A tyrosine in a loop of PilT, a twitching motility protein from Clostridia, is the landmark of this site, offering an aromatic ring among charged side chains and accessible backbone.

The target sequence is: MLRVIYGNKGSGKTKQLLDLANSVQSTSKGSVVFIDSDKDCMFGLSHCIRFVDASEFHIDGPKMFAGFIAGIAAQDYDLEYIFIDSFSNIVRHPVETLQGFFEYLDSFTETSDVKLYVGIAAESAAHLPEFLRKYTEESESV

The starting minibinder, of 66 residues, is: GREALRAYEKQTAHYGPAYKEKMARLRRMLDSGEITREEYEEKVEFSTRRFLKALRMALAALLAAQ

Every structure and outcome described here is a model's prediction, and none comes from experiment.

The tyrosine, target Tyr77, lies against Tyr19 of the binder's first helix and Arg50, Phe51 and Ala54 of its second. The binder also reaches the target's Ser28 to Gly30 loop, the stretch from Ala74 to Glu80, and the segment around Asp113. Each mutant is made from the incumbent, the best design so far, and compared with it. Edits always name binder residues.

Introduced into the binder, Phe46Tyr gives a lower predicted affinity. Phe46, on the second helix, rests against target Lys29, Gly30 and Glu80, whereas the mutant cannot be placed reliably. The added hydroxyl may be poorly accommodated there.

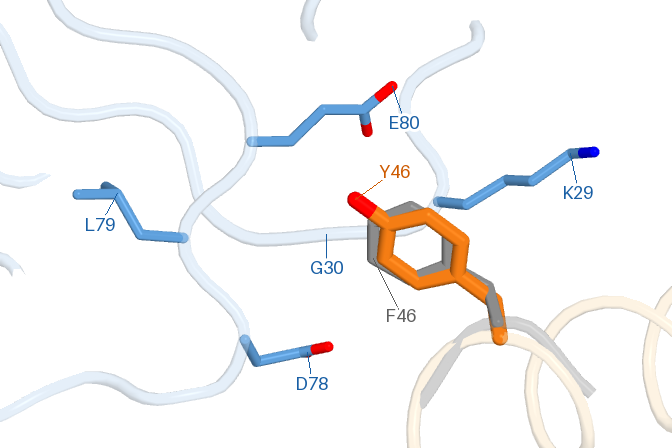
Phe46Tyr beside target Lys29, Gly30 and Glu80, with the old side chain gray, the new one orange and target residues blue. The close-ups each come from a single predicted structure, whose polar contacts are dashed; a bond that most other predictions lack is treated as absent in the text.

Lys22Arg + Arg49Ser is expected to weaken binding greatly. Lys22, on the first helix, pairs with target Asp78 and hydrogen-bonds to the backbone of target Lys29; Arg49, on the second, pairs with target Asp113. No dependable pose emerges, and either the reshaped cation or the deleted one could be responsible.

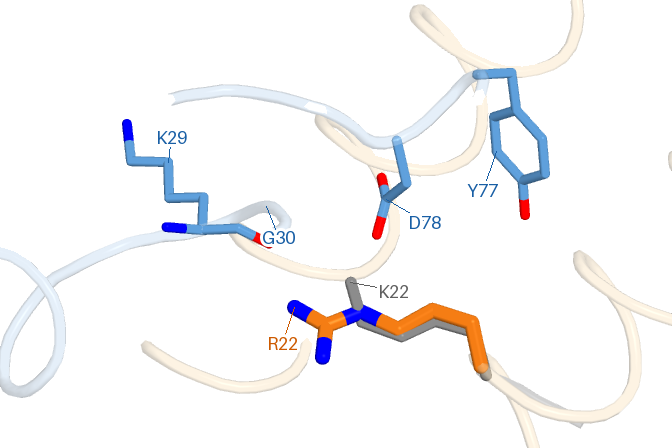
Lys22Arg, overlaid on the earlier pose, near target Lys29 and Asp78.

After Phe46His, the modelled binder holds the target far more loosely than the incumbent does. Its placement becomes uncertain. A smaller, more polar ring probably covers target Gly30 and the aliphatic parts of Lys29 and Glu80 less well.

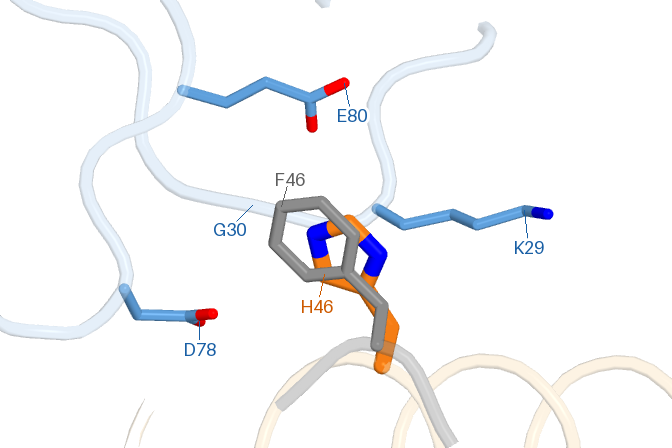
Phe46His with target Lys29, Gly30 and Glu80.

Phe46Tyr + Lys53Leu compromises the computed affinity and leaves the pose unresolved. Leucine cannot make the side-chain hydrogen bond that lysine offers the backbone of target Thr111. Since Phe46Tyr is unfavorable alone, the cost of losing that bond is unknown.

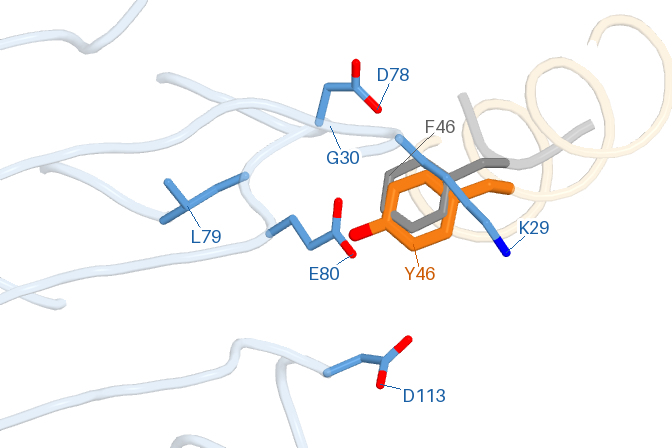
Phe46Tyr among target Lys29, Gly30, Glu80 and Asp113.

The prediction is that Phe46Trp leaves binding about unchanged. The indole covers target Lys29, Gly30 and Glu80 as the phenyl ring does. Binder Glu42 gains contact with Lys29, while binder Arg50 trades packing against target Asp113 for a bond to the backbone of target Ser112. These shifts may balance, and the starting design stays.

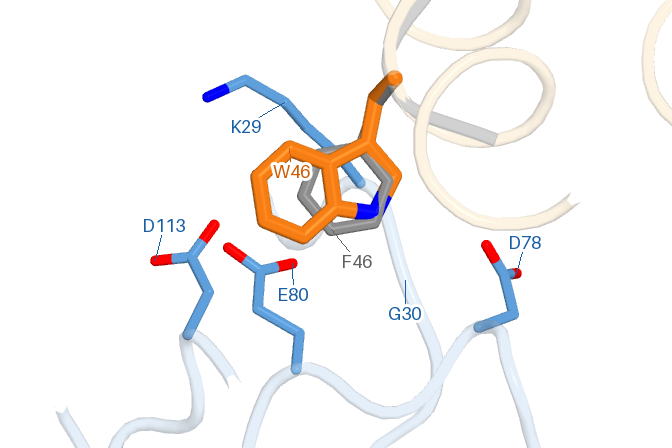
Phe46Trp beside target Lys29, Gly30 and Glu80.

After Arg49Pro, the binder's predicted grip is far looser, with no well-defined pose. Proline removes the salt bridge to target Asp113 and, lacking a backbone amide hydrogen, probably also distorts the second helix.

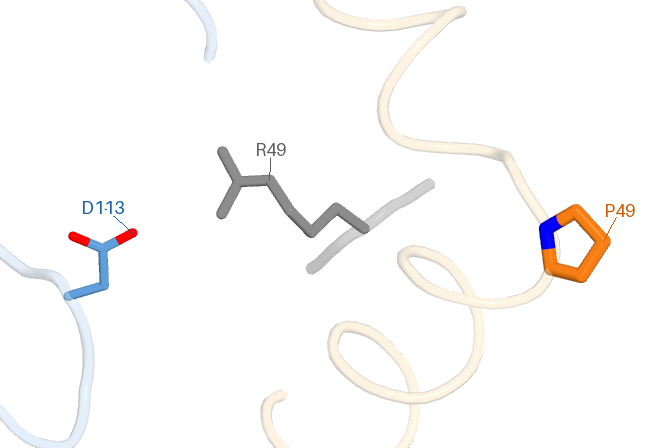
Arg49Pro, overlaid on the earlier pose, opposite target Asp113.

Introduced together, Lys22Ile + Ser47Arg give a severely compromised predicted affinity. Both original residues engage target Asp78, Lys22 by a salt bridge and Ser47 by a hydrogen bond. The mutant has no trustworthy placement; isoleucine cannot pair with a carboxylate, and arginine may be too bulky for the serine's place.

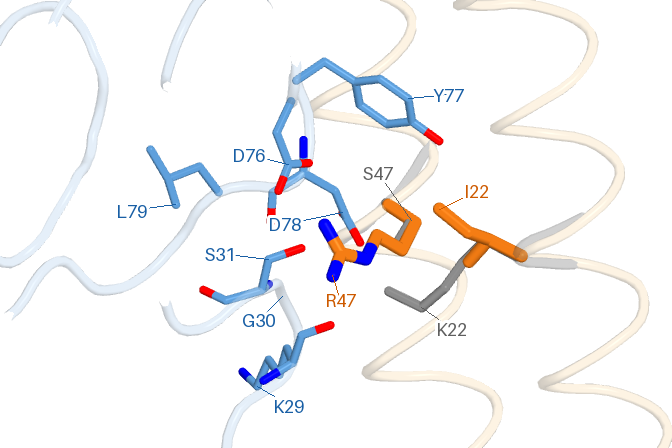
Lys22Ile + Ser47Arg, overlaid on the earlier pose, near target Lys29, Tyr77 and Asp78.

His14Tyr + Arg49Gln is expected to weaken binding. His14, on the first helix, lies against target Gln75 and bonds to its backbone, while Arg49 offers target Asp113 a charge that glutamine lacks. The new contacts are uncertain, and the two effects cannot be separated.

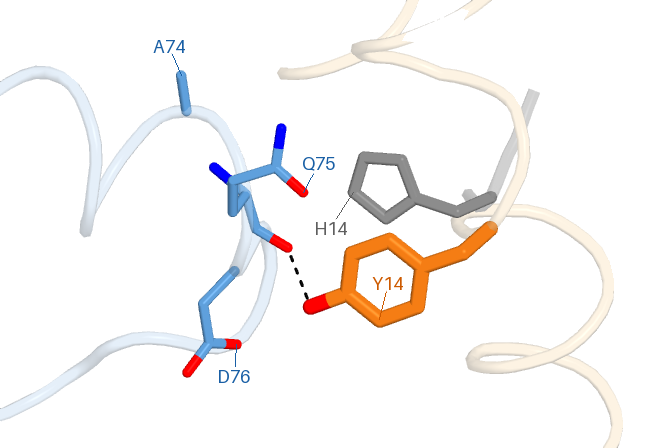
His14Tyr with target Ala74, Gln75 and Asp76.

After Phe46Leu + Phe51Val, the modelled hold is much looser and no clear pose remains. The second helix gives up one ring against target Lys29, Gly30 and Glu80 and another against target Tyr77. Smaller aliphatic groups plausibly leave these surfaces poorly covered.

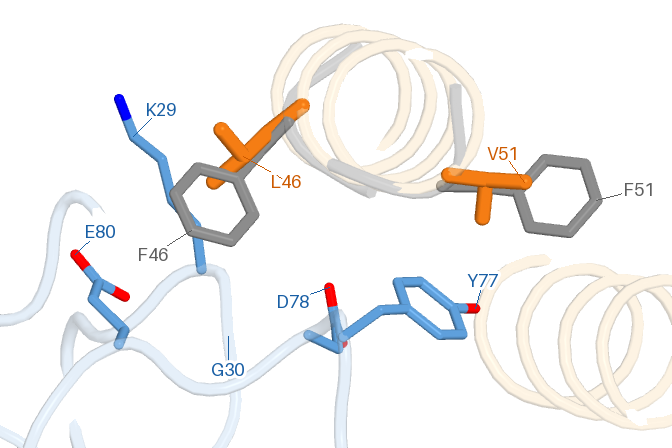
Phe46Leu + Phe51Val, overlaid on the earlier pose, near target Lys29, Gly30, Tyr77 and Glu80.

Tyr15Asn + Phe46Arg gives a sharply reduced computed affinity, without a settled pose. Asparagine may be too short to replace Tyr15's bond to the backbone of target Ala74, and arginine puts a positive charge where a ring meets target Lys29. Either could account for the loss.

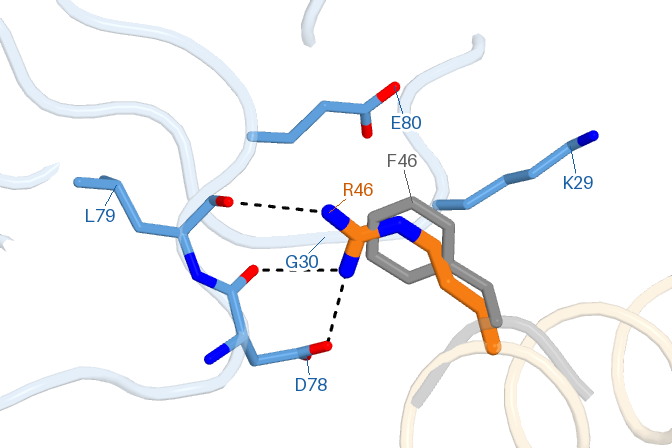
Phe46Arg beside target Lys29, Gly30 and Glu80.

The prediction is that Arg50Lys strengthens binding. Arg50 lies against target Tyr77 and Asp113, forms a salt bridge with the latter, and bonds to the target backbone at Leu79 and Asp113. Lysine gives up the salt bridge but keeps the rest, adding contact with target Asp78 and a bond to the backbone of target Ser112. Its compact ammonium group may fit these carbonyls better. Although binder Tyr19 loses its backbone hydrogen bond to Tyr77, this mutant becomes the incumbent.

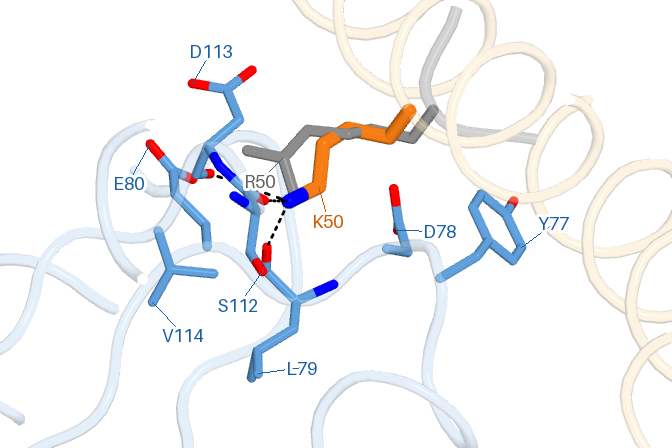
Arg50Lys among target Tyr77, Asp78, Leu79, Ser112 and Asp113.

After Arg49Lys, the binder is predicted to hold on more loosely than the incumbent does. The salt bridge to target Asp113 disappears and Lys49 finds no lasting partner, perhaps for lack of reach. Binder Lys53 pairs with Asp113 instead, but binder Lys50 loses its packing there.

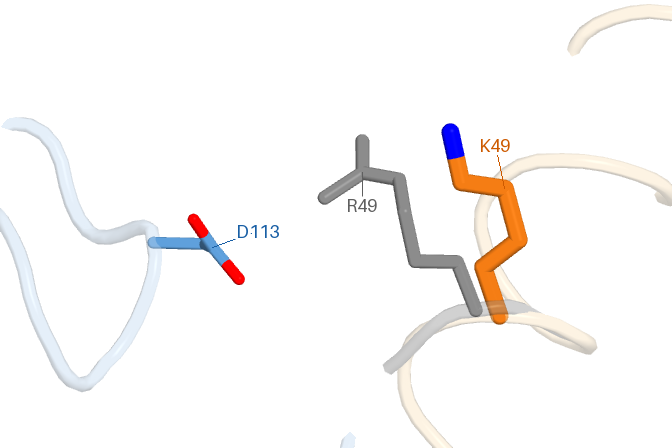
Arg49Lys opposite target Asp113.

Introduced into the binder, Arg2Glu + Pro17Lys gives an improved predicted affinity. Neither first-helix position touches the target consistently, before or after, so direct contacts do not explain the gain, though binder His14 adds a hydrogen bond to target Gln75. Replacing proline may steady the helix, but neither edit is tested alone. Both are carried forward.

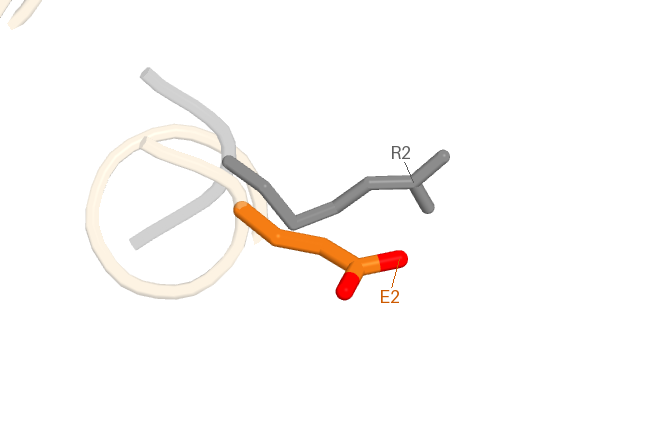
Arg2Glu, with no target residue near enough to be drawn.

Phe46Trp, made on this incumbent, is expected to strengthen binding. Tryptophan again covers the same target residues as phenylalanine, Lys29, Gly30 and Glu80, while binder Ala54 loses contact with target Tyr77. The broader ring may help, but the contacts do not show why a previously neutral edit is now favorable. Trp46 is kept.

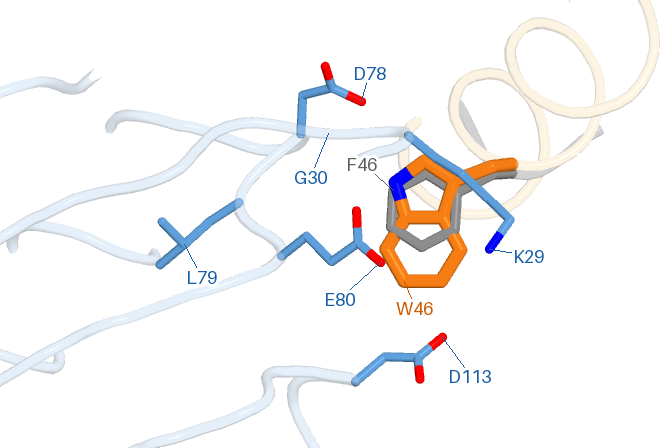
Phe46Trp with target Lys29, Gly30, Leu79 and Glu80.

After Trp46Tyr, the modelled binder holds on more loosely. Tyrosine still meets target Lys29, Gly30 and Glu80, which suggests that the extent and polarity of the ring matter even when its partners stay the same.

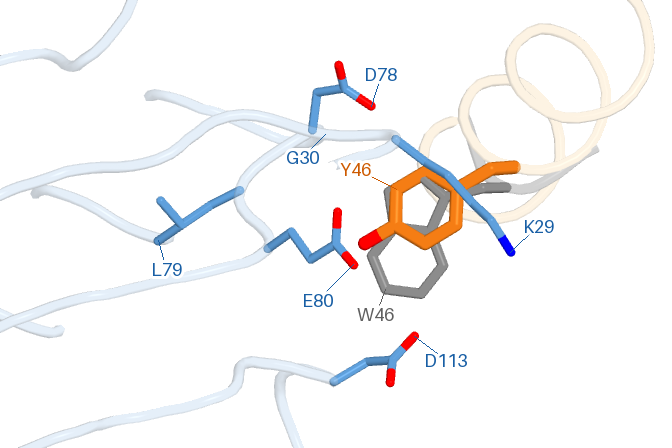
Trp46Tyr beside target Lys29, Gly30 and Glu80.

Lys50Asn gives a greatly compromised computed affinity. Where lysine bonds to the target backbone at Leu79, Ser112 and Asp113, asparagine only grazes target Tyr77 and Asp113. A short, neutral side chain apparently cannot tie these segments together.

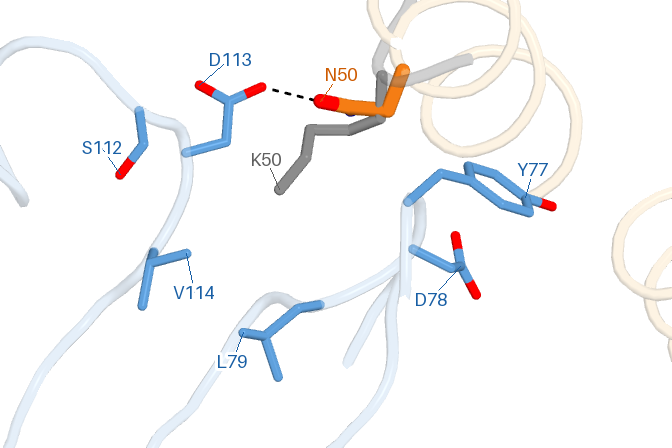
Lys50Asn among target Tyr77, Leu79, Ser112 and Asp113.

Trp46Gln is predicted to weaken binding greatly, and the mutant cannot be positioned with confidence. A flexible amide seems a poor substitute for a flat, largely nonpolar face over target Lys29, Gly30 and Glu80.

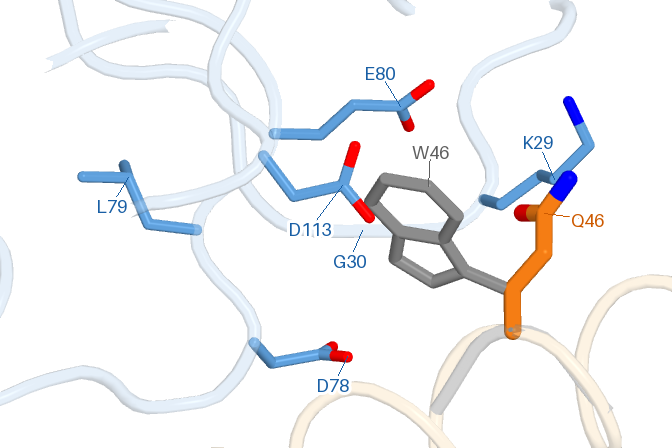
Trp46Gln, overlaid on the earlier pose, near target Lys29, Gly30 and Glu80.

After Tyr19Met + Lys50Leu, the expected hold is far looser and the pose is in doubt. Methionine removes a ring lying against target Tyr77, and leucine's side chain cannot donate lysine's hydrogen bonds. Lys50Asn suggests that losing the lysine could suffice, leaving methionine's share unknown.

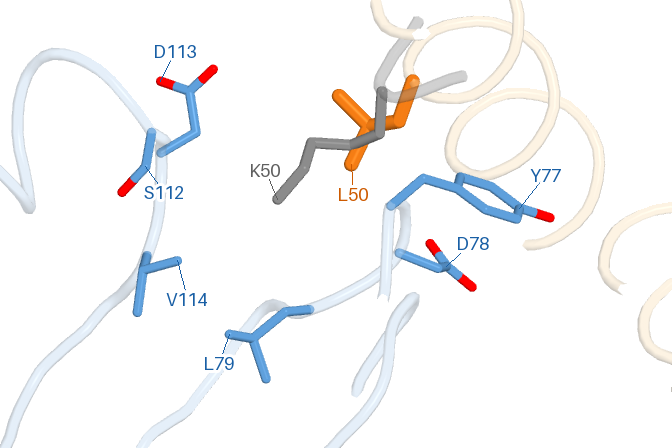
Lys50Leu with target Tyr77, Leu79, Ser112 and Asp113.

Ala18Glu + Tyr19Glu gives a much lower predicted affinity. Both first-helix positions touch target Tyr77 before and after, but binder Ser47 loses its hydrogen bond to target Asp78. Carboxylates are probably poor company for an aromatic ring with an acidic neighbor.

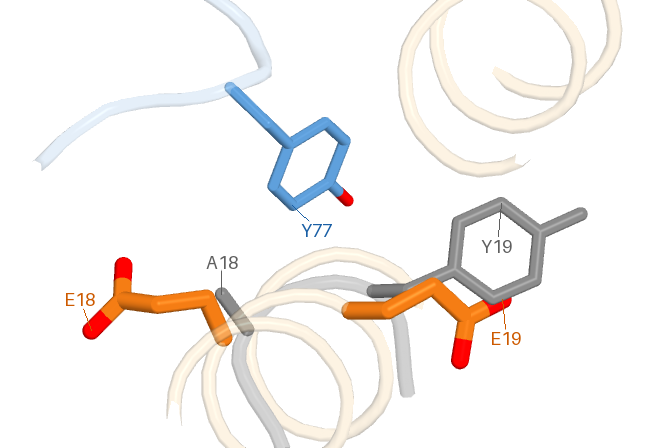
Ala18Glu + Tyr19Glu beside target Tyr77.

The best design overall carries Arg2Glu + Pro17Lys + Phe46Trp + Arg50Lys. It is predicted to bind far better than the starting design, and its interface is modelled with confidence.

Its sequence is: GEEALRAYEKQTAHYGKAYKEKMARLRRMLDSGEITREEYEEKVEWSTRKFLKALRMALAALLAAQ

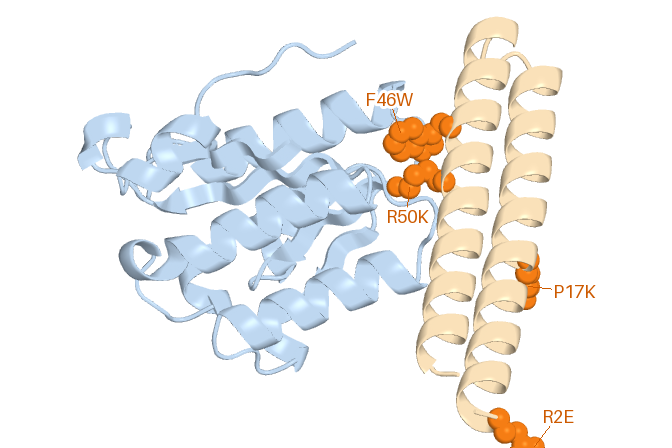
The final complex, with the target pale blue, the binder pale orange and the side chains that differ from the start as orange spheres.

The predictions favor a binder anchored by positions 46 and 50 of the second helix. Position 46 calls for a broad, mostly nonpolar ring over target Lys29, Gly30 and Glu80, with tryptophan matching or surpassing phenylalanine. Position 50 is best served by lysine, which reaches the target backbone at Leu79, Ser112 and Asp113. Position 49, by contrast, prefers arginine for its salt bridge to Asp113, so the two cations are not interchangeable.

Around these anchors, the favored design surrounds target Tyr77 with binder Tyr15, Ala18, Tyr19 and Phe51, and meets target Asp78 with binder Lys22 and Ser47. Binder His14, Lys43 and Lys53 bond to the target backbone, and binder Glu42 pairs with target Lys29. Support for these positions is less direct, resting on paired edits or modelled contacts alone. Glu2 and Lys17 help as a pair without steady contact of their own.

The predictions advise against smaller or more polar groups at binder position 46, short or uncharged side chains at 50, proline at 49, and paired acids facing the target's Tyr77.